Biochemist: How does a binder cover exposed aromatic and aliphatic side chains without burying the neighbouring charges unpaired? That is the problem at this site on a DUF559 domain-containing protein from Actinomycetes.

The target is: MHVQARVVDERGVVLARVDFLFDQGVIGEFDGRVKYSSHLRPGETSADVVFREKLREDALREAGWIVIRWTWAVLAHPDRLIQRIRRALDEAHRQQRPSRLWVPAA

The starting nanobody is: QVQLVEYGGGSVQAGGYLRLSCVASGSIDYFIYIGWYRQAPGKERELVASITQGGTIGYADSVKGRFTISRDNAKNTVYLQMNSLKPEDTAVYYCAALDPGNLSITYWGQGTQVTVSS

Computed backbone of the complex, before any changes:
Amino acid sequence: MHVQARVVDERGVVLARVDFLFDQGVIGEFDGRVKYSSHLRPGETSADVVFREKLREDALREAGWIVIRWTWAVLAHPDRLIQRIRRALDEAHRQQRPSRLWVPAA
Amino acid sequence: QVQLVEYGGGSVQAGGYLRLSCVASGSIDYFIYIGWYRQAPGKERELVASITQGGTIGYADSVKGRFTISRDNAKNTVYLQMNSLKPEDTAVYYCAALDPGNLSITYWGQGTQVTVSS
């Protein structure tokens, strides 16, 4: 597992920086900063933030990654989070995708 | 195999403070996160505070501004500083951890009692 890894495309362009990355093809995202919609950009609503985060997540999935979000509600039941991570790791292993590209945090 | 042991519980009057410690045993280089949970008699266990491997911290609304979570990786220890304690903070406090090297179970401590009297 790696923290703050950068997912890249085949040209080396950074697609996203992610909270947790498992080499097997799973990304874990801790959702603490979106909990109360306090991360608005100028002129942005809470709905705009949600949509922007969905587009980012879709881009990661298009690059072949399985994405799990770790919310406060999920952490209240940590066995549930374990099962989500294990299922994602098993799915990533079955896919056998060789082209999931990333580099360490700078 | 990870073992977690909580220390620092006890009885204190309202307005007082306590510091809890969660000491991990065994060889653990990375947790996905470590959380403090509490369970009062007749209530469900609730998440109180959490800290991720990357340093992201969360708190329950009921403790924000009064409790502080921190960690010392060299000592394999996570702390919960509890200030301005209230009778409603009375509970058994547990630490829990997710180890990415063993995703078969959540590791739990045995708990430490905190009692806050009026």

Structural biologist: Every structure and binding outcome here is computed rather than measured. Numbering runs sequentially along each chain, not by an antibody scheme.

Biochemist: With proline in place of Gly54 and glycine in place of Pro100, is the nanobody a stronger or weaker binder?

Structural biologist: Stronger, by prediction, so this becomes the parent sequence. In CDR2, Gly54 only grazes target Phe20, whereas proline rests against it and Asp19. In CDR3, Gly100 loosens the contact with target Met1, but binder Tyr30 now meets Met1 and Val3. Either edit could be responsible.

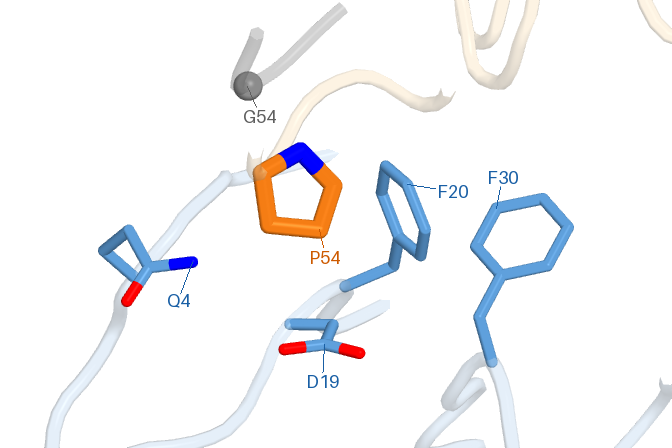
Proline in place of Gly54 near target Asp19 and Phe20, with the old side chain gray, the new orange and target residues blue. In every panel, a dashed line is a polar contact in that particular model; the text follows the consensus of the predictions, so the two can differ.

Biochemist: Is the target held less tightly with tryptophan in place of both Tyr30 and Leu98?

Structural biologist: Yes, far less tightly in the model. Trp30 in CDR1 gives up most of tyrosine's contact with target Met1 and Val3. Trp98 in CDR3 adds target Ile85 to Leu81 and Ile82, but may be too bulky against that helix.

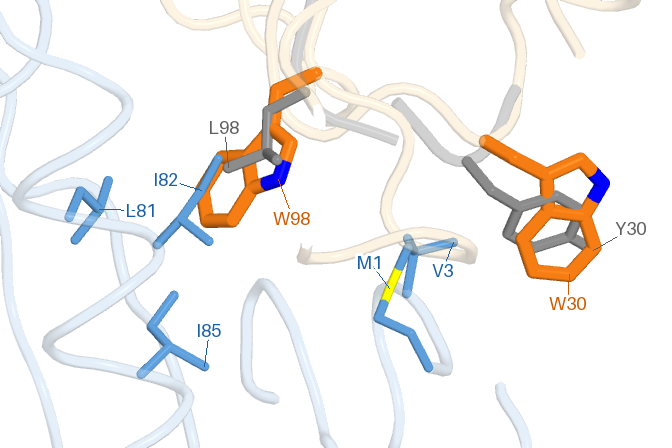
Tryptophans in place of Tyr30 and Leu98, with target Met1, Val3, Leu81, Ile82 and Ile85.

Biochemist: How does the mutant with glutamate in place of Tyr30 and asparagine in place of Tyr59 rank?

Structural biologist: Level with the parent sequence, as predicted. Glu30 merely brushes target Met1, and either residue at 59 just skims target Trp72. Neither tyrosine seems essential.

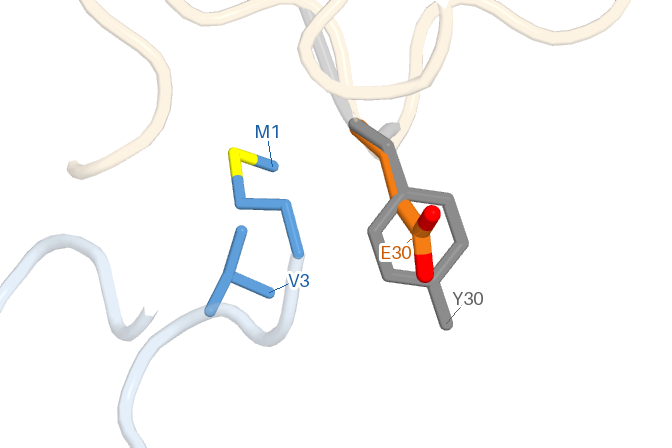
Glutamate in place of Tyr30, beside target Met1 and Val3.

Biochemist: Stronger or weaker with alanine in place of Gly100 and glutamate in place of Ile105?

Structural biologist: Neither; predicted binding is about equal. Alanine settles against target Met1 while binder Tyr30 and Ile32 leave it, perhaps an even trade. Position 105 stays peripheral.

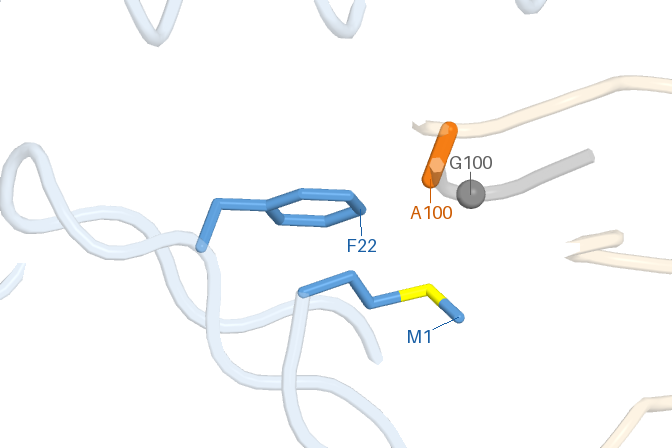
Alanine in place of Gly100, near target Met1 and Phe22.

Biochemist: Does binding loosen with methionine in place of Ser50 and leucine in place of Gly58?

Structural biologist: Yes, it is expected to. These CDR2 positions go from slight contact to packing, Met50 against target Phe30 and Leu75, Leu58 against target Trp72. However, binder Tyr30 and Tyr33 lose contacts, so the added bulk may displace CDR1.

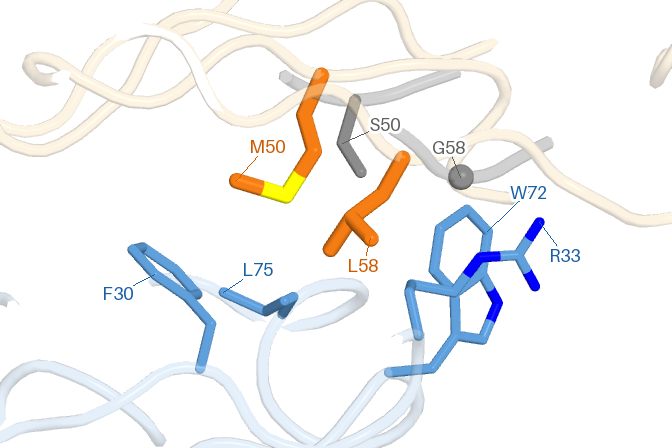
Methionine in place of Ser50 and leucine in place of Gly58, with target Phe30, Trp72 and Leu75.

Biochemist: Where does leucine in place of Thr52, with serine in place of Gly100, rank?

Structural biologist: Below the parent sequence in predicted binding. Leu52 keeps target Phe30 and adds Leu75. Ser100 meets target Met1, which binder Tyr30 and Ile32 abandon. Alanine makes a similar trade harmlessly, so these contacts don't explain the drop.

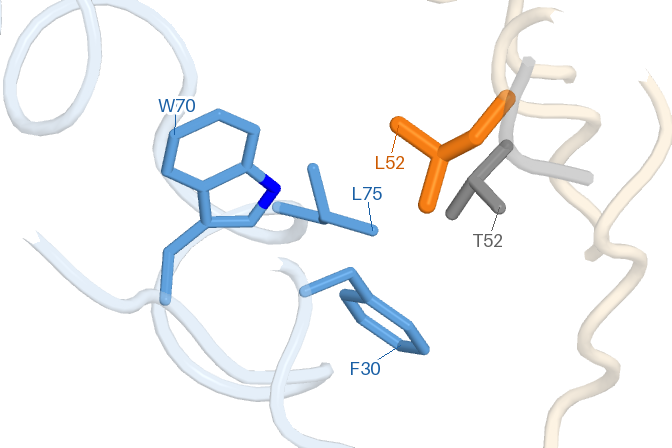
Leucine in place of Thr52, among target Phe30, Trp70 and Leu75.

Biochemist: Is a mutant with arginine in place of Tyr30 and glutamate in place of Tyr33 stronger or weaker?

Structural biologist: Weaker, as modelled. Arg30 hardly reaches target Met1, and Glu33 keeps target Leu75 but loses Pro78. A carboxylate probably pays to shed water on that nonpolar patch.

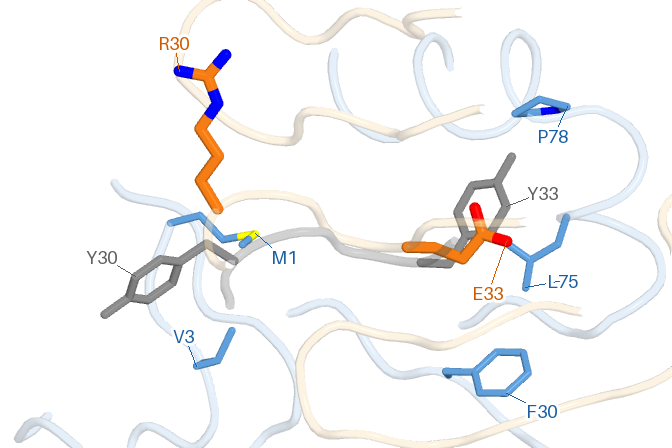
Arginine in place of Tyr30 and glutamate in place of Tyr33, with target Met1, Leu75 and Pro78.

Biochemist: Is the grip looser with methionine in place of Leu98 and tyrosine in place of Leu103?

Structural biologist: Yes, the prediction is looser. Both keep the leucines' partners, with Met98 adding target Pro78 and Tyr103 adding target Leu89. Yet binder Tyr30 and Tyr33 lose packing, so a longer reach may mean a poorer overall fit.

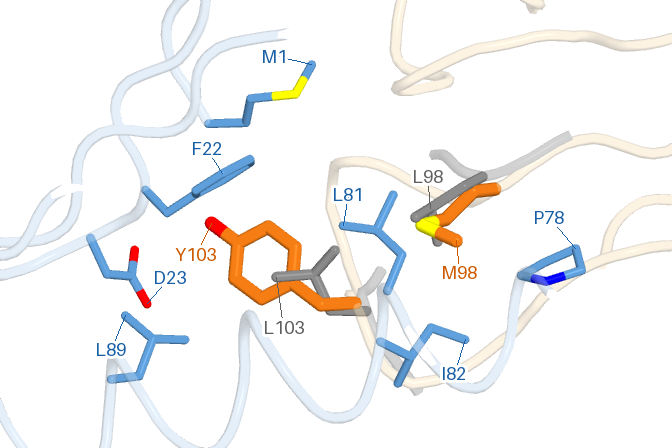
Methionine in place of Leu98 and tyrosine in place of Leu103, with target Phe22, Pro78 and Leu89.

Biochemist: How should I rank phenylalanine in place of Tyr33 with asparagine in place of Gly101?

Structural biologist: Above the parent sequence in predicted binding, and both edits carry forward. Phe33 still covers target Leu75 and Pro78, without a hydroxyl to accommodate. Asn101 hydrogen-bonds to the backbone of target Met1, where glycine has no lasting contact. Either could outweigh the packing lost elsewhere.

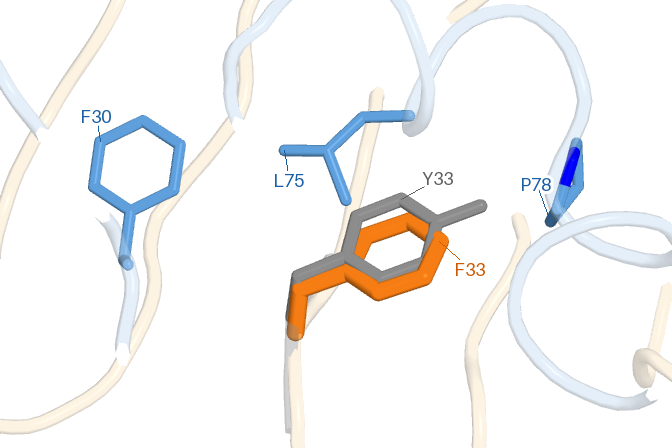
Phenylalanine in place of Tyr33, near target Phe30, Leu75 and Pro78.

Biochemist: Stronger or weaker with glycine in place of Gln53 and asparagine in place of Gly58?

Structural biologist: Stronger in the model, making this the parent sequence. Glutamine's packing against target Val3 and Phe20 fades, but binder Pro54 takes up both, plus Asp19, as though the loop can now sit closer. Asn58 lies against target Phe30 and Trp72, where glycine offers little. Their contributions can't be separated.

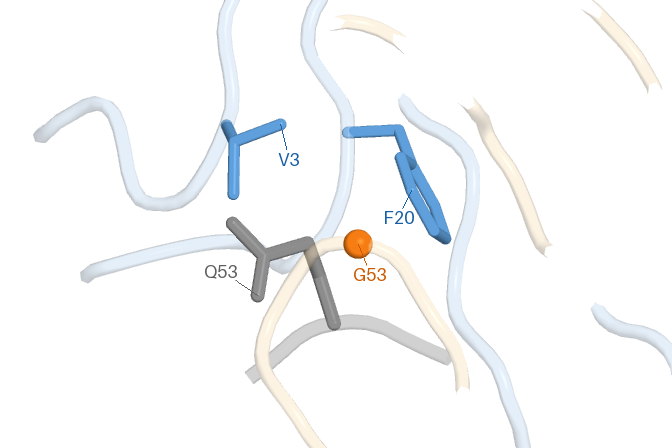
Glycine in place of Gln53, beside target Val3 and Phe20.

Biochemist: Is the target bound less tightly with leucine in place of Phe31 and arginine in place of Gly100?

Structural biologist: Yes, much less tightly, by prediction. Leu31 loses a faint contact with target Phe20. Arg100 hydrogen-bonds to the backbone of target Met1 while binder Asn101 loses its own bond there, suggesting competition, though that hardly explains so large a fall.

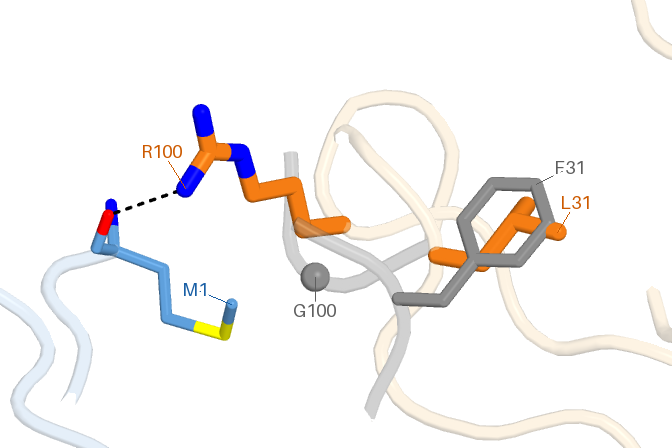
Leucine in place of Phe31 and arginine in place of Gly100, with target Met1.

Biochemist: Where do you put glycine in place of Ile105 with alanine in place of Thr106?

Structural biologist: Level with the parent sequence in computed binding. Position 105 still only skims target Ile82. Ala106 keeps target Pro78 but loses the hydrogen bond to Asp79, apparently at little cost.

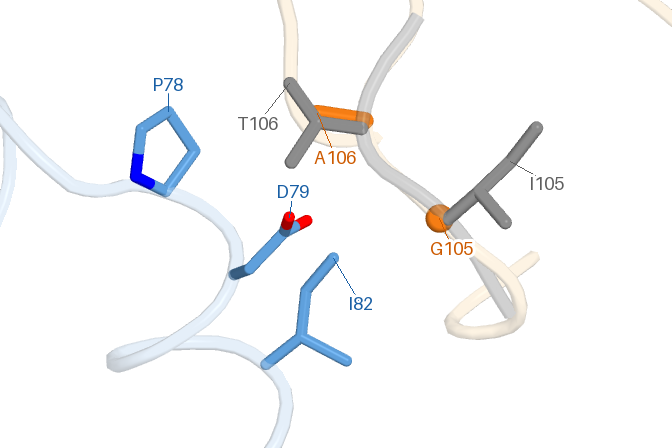
Glycine in place of Ile105 and alanine in place of Thr106, near target Pro78, Asp79 and Ile82.

Biochemist: And threonine in place of Tyr30, again with alanine in place of Thr106: stronger or weaker?

Structural biologist: Neither, the model says. Position 30 is marginal to target Met1 either way, and the bond to target Asp79 again looks dispensable.

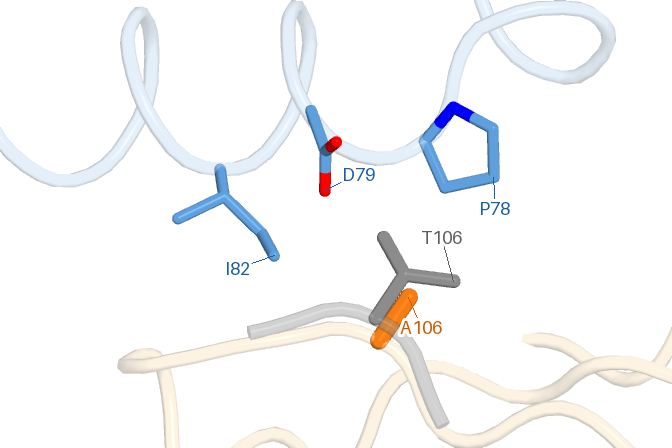
Alanine in place of Thr106, beside target Pro78 and Asp79.

Biochemist: Does binding slacken with leucine in place of Phe33 and tryptophan in place of Gly53?

Structural biologist: Yes, the predicted loss is large. Leu33 keeps target Leu75 but not Pro78. Trp53 covers target Val3, Gln4 and Phe20, while binder Pro54 loses Val3, Gln4 and Asp19. The indole plausibly crowds the proline out.

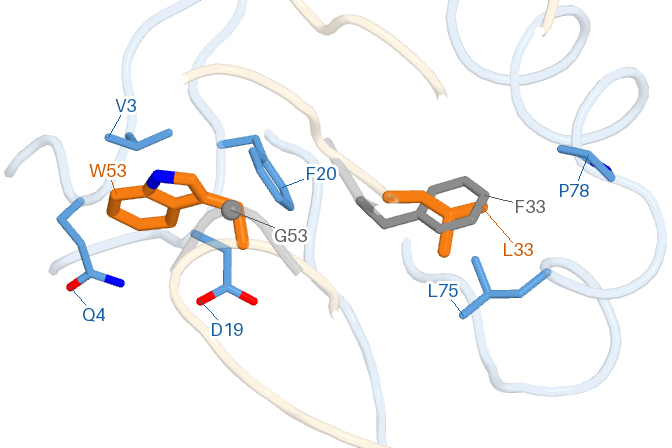
Leucine in place of Phe33 and tryptophan in place of Gly53, with target Val3, Phe20, Leu75 and Pro78.

Biochemist: How does leucine in place of Asp29, with tyrosine in place of Thr106, compare?

Structural biologist: It falls below the parent sequence in predicted binding. Position 29 still just grazes target Val3. Tyr106 trades the bond to target Asp79 for contact with Ile82. Binder Trp108 leaves target Pro78, and binder Leu103 loses its backbone hydrogen bond to target Arg86.

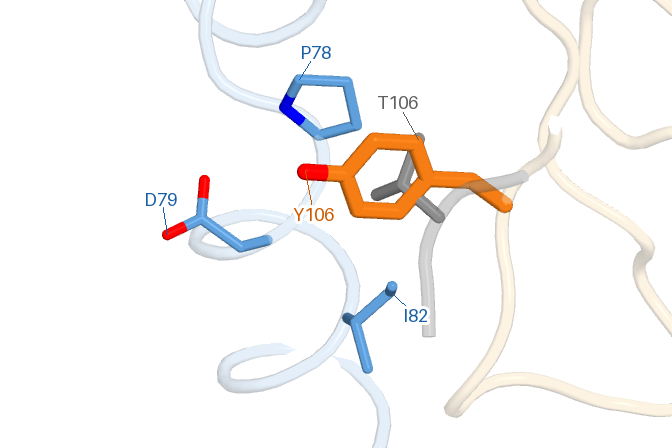
Tyrosine in place of Thr106, near target Pro78, Asp79 and Ile82.

Biochemist: On this parent sequence, is methionine in place of Leu98 with tyrosine in place of Leu103 stronger or weaker?

Structural biologist: Far weaker, as computed. The pair again adds target Pro78 and Leu89, but binder Asn101 and Thr106 lose their hydrogen bonds and Trp108 its packing. The longer side chains may unseat CDR3.

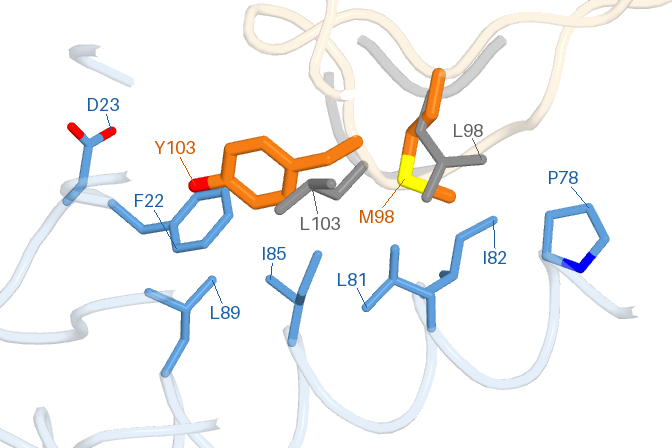
Methionine in place of Leu98 and tyrosine in place of Leu103, with target Phe22, Pro78, Ile85 and Leu89.

Biochemist: Is the hold less tight with valine in place of Asp29 and tyrosine in place of Thr106?

Structural biologist: Yes, less tight in the prediction. Val29 makes no lasting contact, and Tyr106 again reaches target Ile82 as binder Leu103 and Trp108 suffer the same losses. I suspect the ring's bulk, since alanine is tolerated, but both tyrosine mutants also lack Asp29.

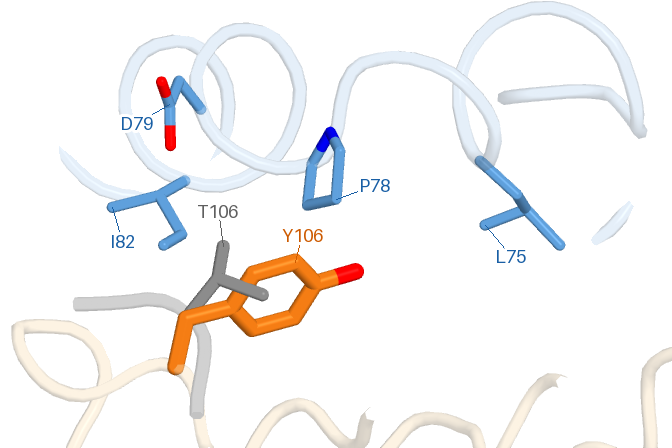
Tyrosine in place of Thr106, with target Leu75, Pro78, Asp79 and Ile82.

Biochemist: What rank goes to valine in place of Leu98 with alanine in place of Thr106?

Structural biologist: About level in predicted binding, so the parent sequence stands. Val98 keeps target Ile82 and exchanges Leu81 for Pro78, while Ala106 makes only light contact. Binder Phe33 picks up target Leu81, perhaps compensating.

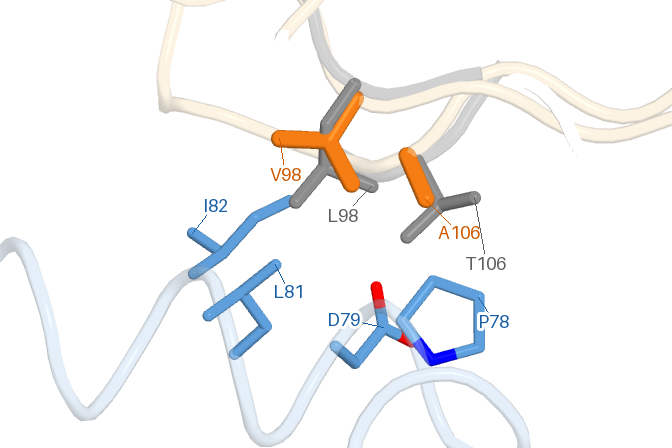
Valine in place of Leu98 and alanine in place of Thr106, near target Pro78, Leu81 and Ile82.

Biochemist: Stronger or weaker with glutamate in place of Phe33 and aspartate in place of Asn58?

Structural biologist: Far weaker by prediction, with no reliable binding arrangement from which to read new contacts. The original side chains cover target Leu75, Pro78, Phe30 and Trp72, probably poor surroundings for carboxylates.

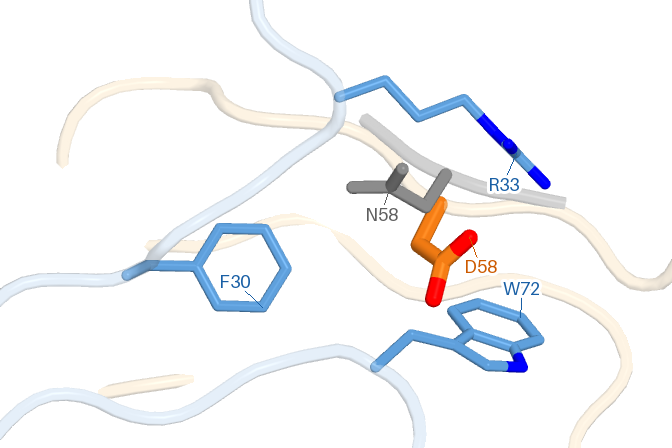
Aspartate in place of Asn58, laid onto the parent sequence's pose, near target Phe30, Arg33 and Trp72.

Biochemist: Which design is best overall?

Structural biologist: The one carrying Phe33, Gly53, Pro54, Asn58, Gly100 and Asn101. It is predicted to bind far better than the starting nanobody, with a confidently modelled interface.

Its sequence is: QVQLVEYGGGSVQAGGYLRLSCVASGSIDYFIFIGWYRQAPGKERELVASITGPGTINYADSVKGRFTISRDNAKNTVYLQMNSLKPEDTAVYYCAALDGNNLSITYWGQGTQVTVSS

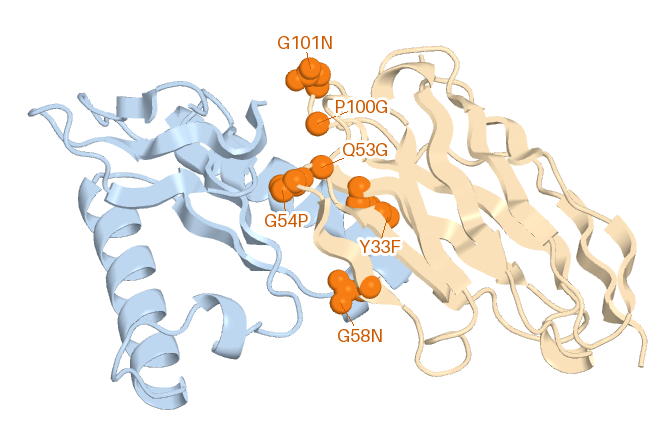
The final complex, target pale blue and binder pale orange, with side chains that differ from the start as orange spheres.

Biochemist: So what does this target want from a binder?

Structural biologist: The predictions favor closely fitted nonpolar cover. Against the target's helices, that means phenylalanine at binder position 33, leucine or valine at 98 and leucine at 103, supported by framework Tyr37, Leu47 and Trp108. In CDR2 they favor Gly53 with Pro54 over target Val3 and Phe20, and neutral Asn58 against target Phe30 and Trp72. In CDR3 they favor glycine or alanine at 100, Asn101 bonding to the target backbone, and a small residue at 106. Binder positions 30, 59 and 105 look fairly permissive.

They disfavor acids at 33 and 58, arginine at 100, and large aromatics at 53, 98, 103 and 106, although each warning rests on paired edits. Extra contact from a bigger side chain often comes with losses elsewhere, so judge the fit across the whole interface.